The target is part of anaphase-promoting complex subunit 1: MAFRCKAQTLQVVDTEYSADAVEWCPVEGWHNILACGTYQLKKPESEPGQSRSEGSETPVRLGRLYLYSFEDQMFTPLTEIQRLEMVAILDLKWCHIPIAGRPVLGIANAQGVVKLAHLMGSE

The starting binder is a nanobody, numbered sequentially rather than by an antibody scheme: EVQLQESGGGLVQAGGSLRLSCAASGSIASFIILGWYRQAPGKQREVVAVIYKDGDTEYVDSVKGRFTISRDNAKNTVYLQMNSLKPEDTAVYYCNVAYLGNGYKKEWGKGTLVTVSS

Folding the sequences together gives this model.
């Protein structure tokens, strides 16, 4: 019998914007934390079908960062810890080494910026 | 670290009511999940009710409409109102919280026994 692996859906979460990055936190003590980055292109609302000015063909790229905790419980496994509005997210990566005892998330966005964010305690 | 102390358990007739309390040693306002679990003899501990930081609640199907979880952030206390109790609700009830400290932390109370006689 060859090795067999069948995927089974545990949960579906609607992120509203297109989800384009997910990363489990690799830091000991934080392995059940999942980050999800999203991307939404928003066109000017007041001009459907209208000719555009030259500088407005891609005016707004929205994003939202979600943090979830994973619990293997009878309700739903993922619980949203936090959501943060920001520029559209293209990629996420966690540092494997904690900084000052806390996980650090690298966030690459659609404006050519890399942000570093600490996962903070409940303050 | 957060310490939890349950109270309010006891013996009650079927159809009766009890209110469980769980007092926390610190602020509960920022906790991600606060919940009640129970363990009947010879069975695994199961989740009964949870209340999330945003105030949303979830219940196991067998207690929906009978049990209500709530919290009082000013008193750092979580409650479970148990109405229309059945003998099947007999168990040790545990308070549990999840929060971000030095790591993702879950803390358990010591439990309070609820016995529902027929």
């Amino acid at each position: 019998m060859a090795f067999r692996c069948k995927a089974q859906t545990l949960q579906v979460v609607d992120t509203e914007y297109s989800a384009d990055a997910v990363e489990w936190c690799p830091v000991e003590g934080w392995h059940n934390i999942l980050a999800c980055g999203t991307y939404q292109l928003k066109k000017p609302e007041s001009e459907p079908g209208q000719s555009r000015s030259e500088g407005s063909e891609t005016p707004v790229r929205l994003g939202r960062l979600y943090l979830y905790s994973f619990e293997d419980q009878m309700f739903t496994p993922l619980t949203e810890i936090q959501r943060l509005e920001m520029v559209a997210i293209l990629d996420l990566k966690w540092c494997h080494i904690p900084i000052a005892g806390r996980p650090v998330l690298g966030i690459a966005n659609a404006q050519g910026v890399v942000k570093l964010a600490h996962l903070m305690g409940s303050e | 670290e957060v310490q939890l102390q349950e109270s309010g358990g006891g013996l009650v007739q079927a159809g009766g009511s009890l209110r469980l309390s769980c007092a926390a040693s610190g602020s509960i306002a920022s906790f991600i999940i606060l919940g009640w679990y129970r363990q009947a003899p010879g069975k695994q501990r199961e989740v009964v009710a949870v209340i999330y930081k945003d105030g949303d609640t979830e219940y196991v199907d067998s207690v929906k409409g009978r049990f209500t979880i709530s919290r009082d952030n000013a008193k750092n206390t979580v409650y479970l109102q148990m109405n229309s109790l059945k003998p099947e609700d007999t168990a040790v009830y545990y308070c549990n919280v999840a929060y971000l400290g030095n790591g993702y932390k879950k803390e358990w109370g010591k439990g309070t026994l609820v016995t529902v006689s027929s």

The site spans strands and loops of the target. The binder's CDR1 meets target T79, I81 and S122, while CDR2 and framework V47 gather around target F75. CDR3 lies against target G29, W30, N32, S69, E71 and G121. All structures and outcomes here are computational predictions, not measurements.

Would I regret ordering A29→S + K53→N in the binder? No, predicted binding improves, and this becomes the working design. Neither CDR1 position 29 nor CDR2 position 53 touches the target consistently, before or after, so contacts don't explain the gain.

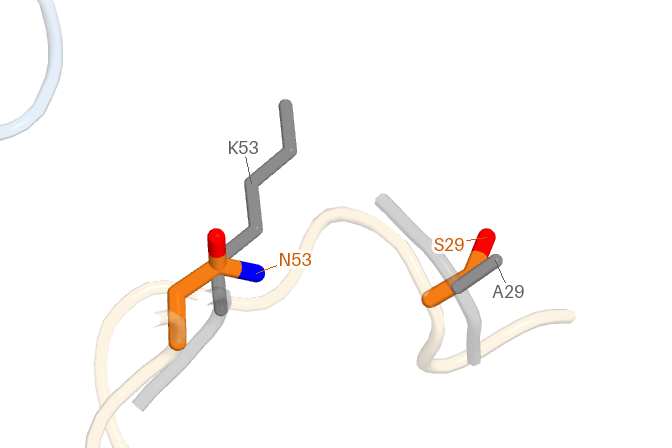
A29→S + K53→N, with old side chains gray and new ones orange; target residues, blue in close-ups, are too distant to appear here. In every panel, a dashed line is a polar contact in that particular model; the discussion ignores those that don't recur across predictions.

Suppose Y59→S + G103→E were present. Would this be a poorer binder? Yes, it is predicted to be far poorer. Beforehand, Y59 in CDR2 grazes target F75, and G103 in CDR3 grazes target G29 and W30. The variant cannot be placed reliably on the target. Losing an aromatic ring or replacing a flexible glycine with an acid could each be responsible.

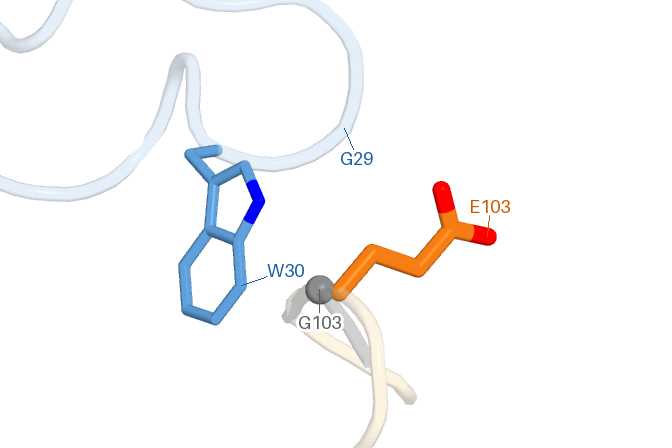
G103→E beside target G29 and W30.

What is the binding outcome of L100→Q? Predicted binding is severely impaired. L100 in CDR3 rests against target W30 and I81, whereas glutamine yields no dependable bound structure. This lone substitution suggests that the hydrophobic patch suits a nonpolar side chain much better than an amide.

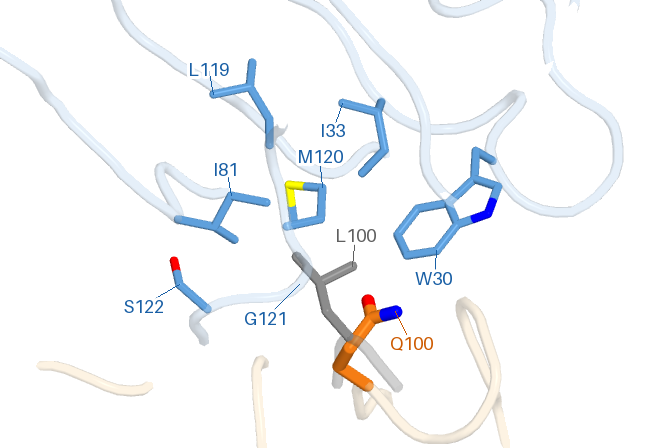
L100→Q among target residues including W30, I81 and G121.

What does I33→L + V50→Y do to the interaction? It loosens the modelled interaction greatly. Binder I33 in CDR1 sits against target M74 and T79, and V50 in CDR2 against target M74 and F75. With both replaced, the binder's placement is uncertain. Tyrosine may crowd this surface, or leucine's different branching may fit poorly.

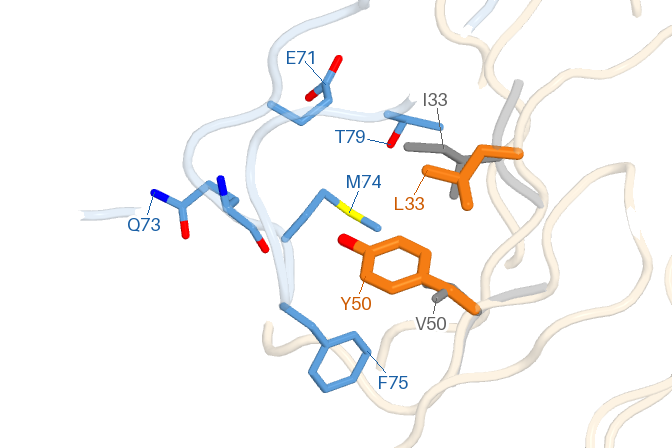
I33→L + V50→Y overlaid on the working design's pose, near target M74, F75 and T79.

Would N53→R + E58→Q hurt the binder's grip? No, binding is expected to hold about steady, and the working design stays. In CDR2, R53 brushes target I81 where asparagine had no stable contact, and Q58 lies against target F75 as glutamate did. Binder Y52 and L100 gain contacts with target M74 and G121, respectively, without evident benefit.

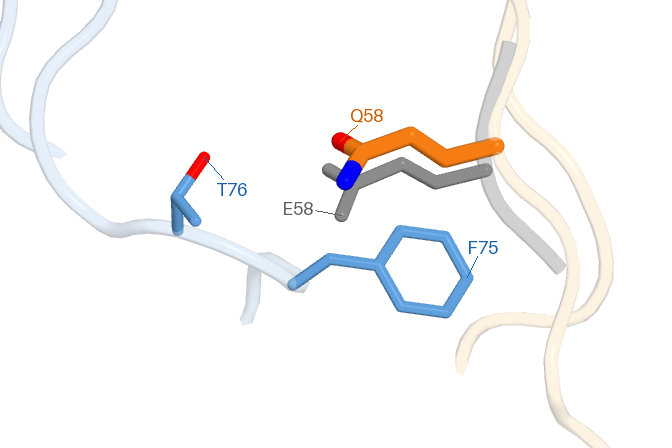
E58→Q beside target F75 and T76.

Is I32→N + V50→L something I'd regret ordering? Probably; predicted binding gets much worse. Binder I32 in CDR1 covers target T79 and I81, and V50 covers target M74 and F75, but the variant gives no convincing complex. A polar asparagine may be a poor partner for target I81, though this trial cannot separate the two substitutions.

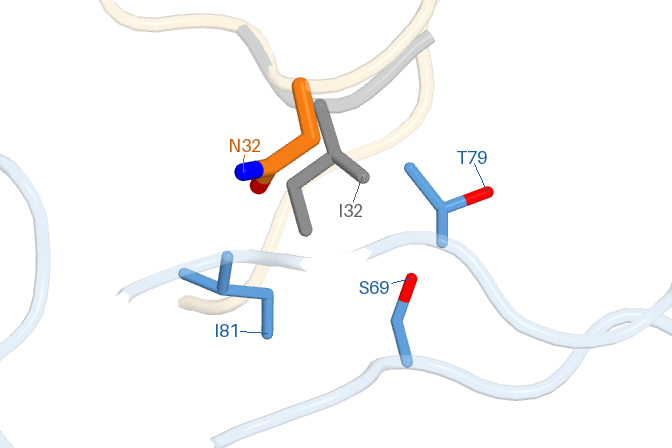
I32→N overlaid on the working design's pose, near target S69, T79 and I81.

Suppose the binder carried V50→D + E58→M. Would it bind less well? Yes, computed binding is poorer. Both positions still meet target F75, but D50 loses valine's contact with target M74. A charge beside these hydrophobic residues is plausibly costly, although the new methionine may contribute.

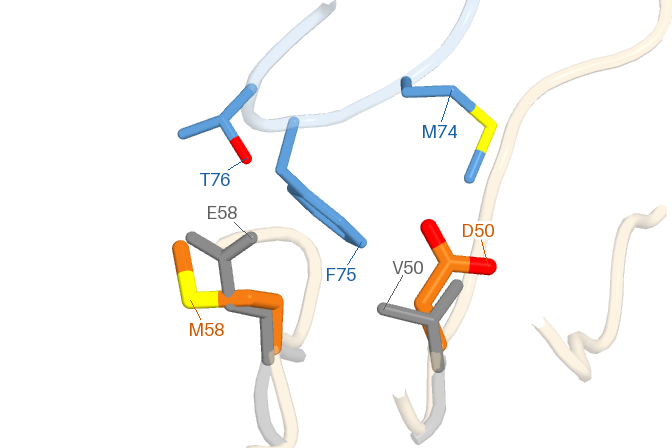
V50→D + E58→M beside target M74, F75 and T76.

How would you characterise the outcome of A98→V? Predicted binding improves, and the working design takes up V98. Alanine at this CDR3 position has no stable contact, while valine just reaches target E71. Binder Y52 gains contact with target M74 and binder Y104 with target I33, though binder L100 loses target I81. The benefit may be indirect, with the branched side chain adjusting how the loop sits.

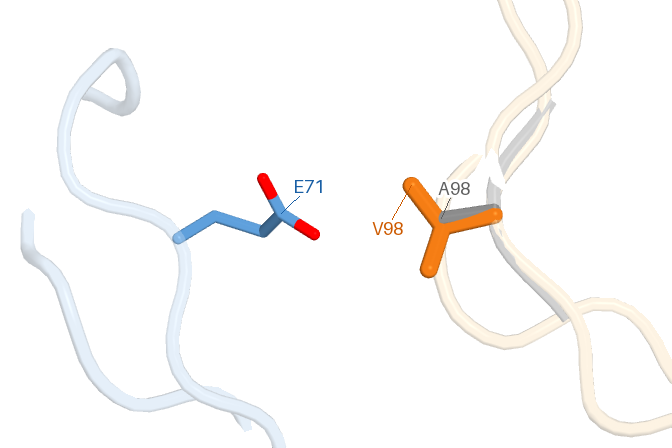
A98→V beside target E71.

What does V50→L + G103→Y do to the interaction? Nothing notable; the modelled interaction holds, and neither substitution is kept. L50 retains target M74 but loses F75, while Y103 settles against target G29 and W30, which glycine only grazed. Binder N53 gains a hydrogen bond to the backbone of target E80, and binder Y52 loses target M74. Leucine's tolerance here points toward I32→N in the earlier pairing, though the backgrounds differ.

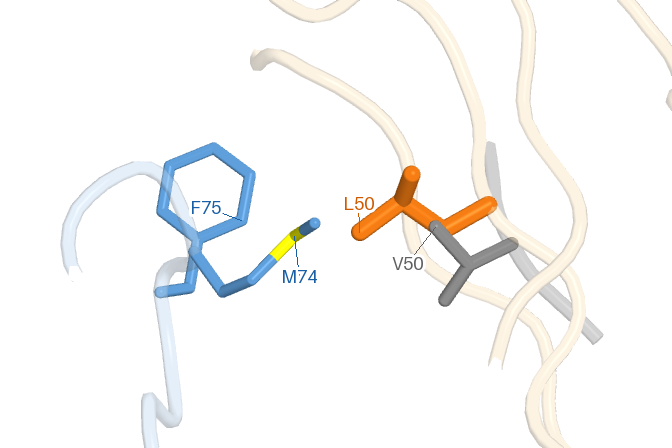
V50→L beside target M74 and F75.

Would G101→F + N102→G weaken the binder's grip? No, predicted binding stays about level, and the pair is set aside. In CDR3, F101 leans on target S122, where glycine skimmed target W30, G121 and S122. Binder position 102 brushes target W30 either way. Binder Y37 adds a hydrogen bond to the backbone of target Q73, and V98 meets target E71 more fully, with no clear payoff.

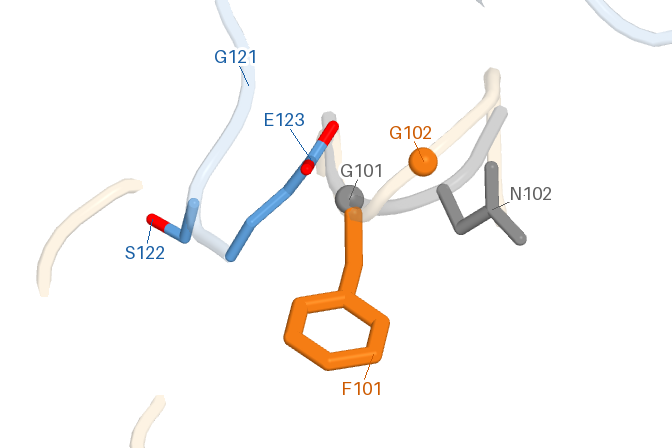
G101→F + N102→G near target G121, S122 and E123.

Would I regret ordering E58→Q alone? Not really; predicted binding is essentially unchanged, so the working design keeps E58. Both side chains rest on target F75, suggesting that this contact doesn't need the charge. Binder L100 also picks up target G121.

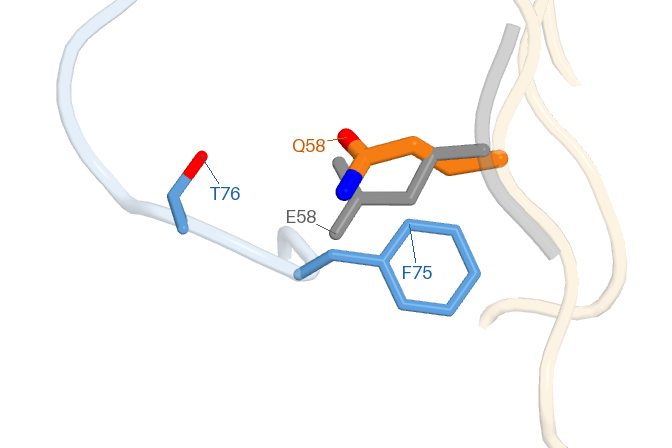
E58→Q with target F75 and T76.

Suppose E58→Y + G101→H were present. Would this be a poorer binder? Yes, a much poorer one by prediction. Beforehand, E58 lies on target F75 and G101 skims target W30, G121 and S122; afterward, no trustworthy arrangement emerges. Phenylalanine was tolerated at 101 alongside N102→G, so bulk there is an incomplete explanation, and either substitution could be responsible.

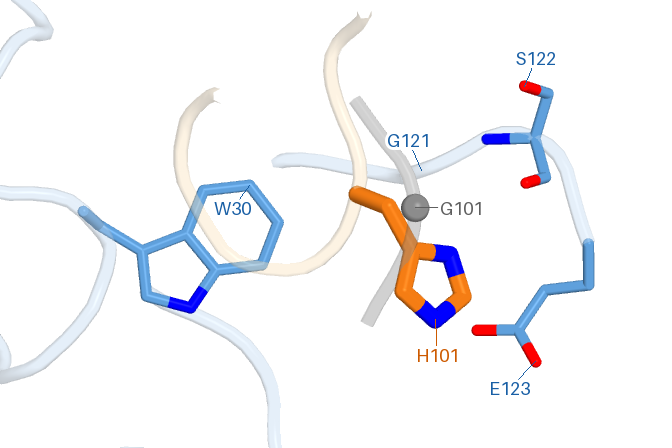
G101→H overlaid on the working design's pose, near target W30, G121 and S122.

What is the binding outcome of D56→N + E58→Q? Computed binding improves, and both substitutions join the working design. Position 58 stays against target F75, and CDR2 position 56 has no consistent contact in either form. Since E58→Q alone was neutral, D56→N appears to make the difference, by itself or in combination. Removing negative charge may help, but direct contacts offer no explanation.

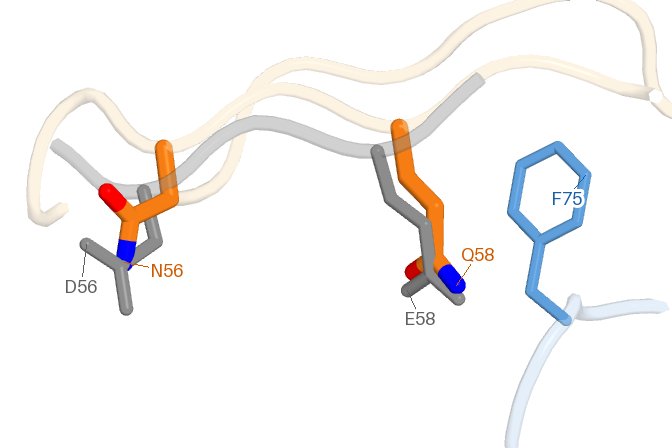
D56→N + E58→Q with target F75.

What does G101→T + N102→V do to the interaction? It loosens the predicted interaction. In the working design, the backbone of G101 hydrogen-bonds to target R102. T101 lacks that bond and only grazes target W30, R102, G121 and S122. Binder V102 still brushes target W30 but no longer R102. Binder L100 also loses a backbone hydrogen bond to target S122, while binder Y37 gains a bond to the backbone of target Q73. Two adjacent β-branched residues may distort the loop.

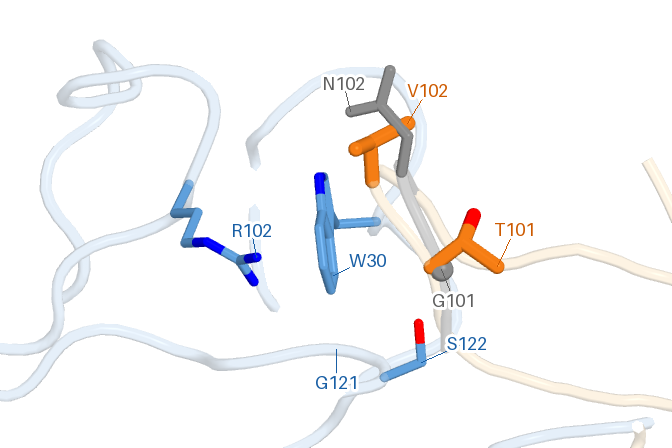
G101→T + N102→V near target W30, R102, G121 and S122.

Would S29→A + V98→N hurt the binder's grip? Yes, it is expected to weaken binding sharply. Binder position 29 still has no stable contact. V98 lightly touches target S69 and E71, and N98 only the latter. Binder Y104 loses its contact with target I33 and its hydrogen bond to target S69, and binder K106 stops nestling against target E71. This fits a supporting role for V98, although reverting position 29 may also matter.

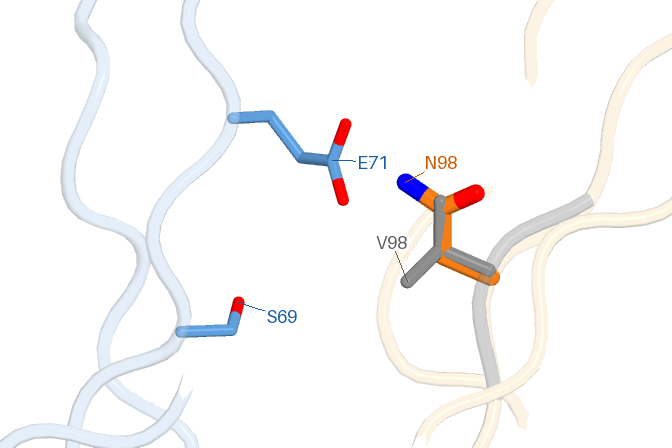
V98→N beside target S69 and E71.

Is Y99→F + G103→K an order I'd regret? Not really; predicted binding is about the same, and the working design stands. Either ring at CDR3 position 99 just reaches target S122. K103 lies more fully against target G29 and W30 than glycine does, but as with tyrosine there, the variant gains nothing overall.

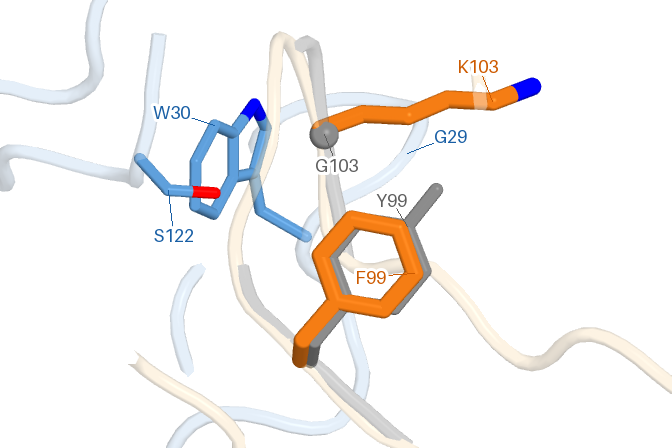
Y99→F + G103→K near target G29, W30 and S122.

Suppose the binder carried Y99→R + Y104→I. Would it bind less well? Yes, predicted binding is far poorer. Y99 only skims target S122, but Y104 in CDR3 fits against target N32, I33, S69 and E71, hydrogen-bonds to the last two, and pairs backbones with target G29. The variant has no reliable placement. Isoleucine lacks both ring and hydroxyl, making it the likelier cause, though arginine's effect is not isolated.

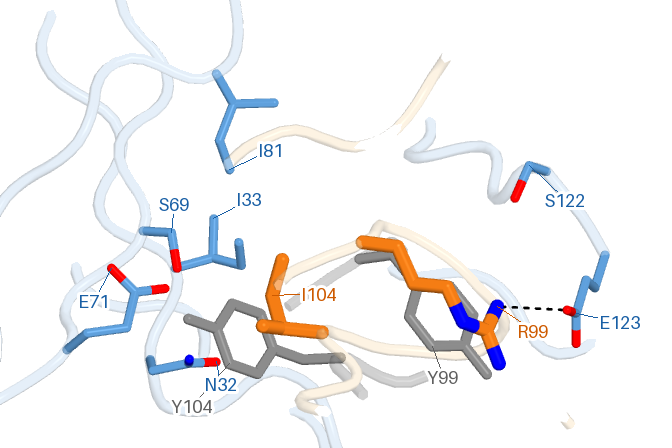
Y99→R + Y104→I overlaid on the working design's pose, near target N32, I33, S69, E71 and S122.

The best design overall carries A29→S + K53→N + D56→N + E58→Q + A98→V. It is predicted to bind far better than the start, with a confidently modelled interface.

Its sequence is: EVQLQESGGGLVQAGGSLRLSCAASGSISSFIILGWYRQAPGKQREVVAVIYNDGNTQYVDSVKGRFTISRDNAKNTVYLQMNSLKPEDTAVYYCNVVYLGNGYKKEWGKGTLVTVSS

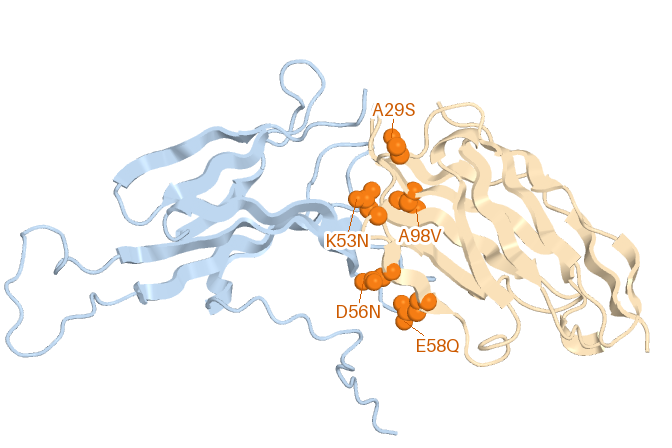
The whole final complex, with the target pale blue, the binder pale orange and side chains that differ from the start as orange spheres.

For this target, the predictions favor hydrophobic packing supported by hydrogen bonds from CDR3. Binder I32, I33, V47, V50, Y52 and V60 supply aliphatic and aromatic cover for target M74, F75, T79 and I81, and Q58 also rests on F75. Binder position 100 favors nonpolar leucine against target W30 and I81. Binder Y104 offers a ring and a hydroxyl near target S69 and E71, and K106 a positive charge for a salt bridge with E71. The backbones of binder L100 and G101 bond to target S122 and R102.

Away from the main contacts, the predictions favor valine at binder position 98, S29 together with N53, and neutral N56 alongside Q58. They argue most directly against glutamine at 100. Paired trials also counsel caution with asparagine at 32 or 98, aspartate or tyrosine at 50, glutamate at 103, β-branched residues at both 101 and 102, and loss of Y104.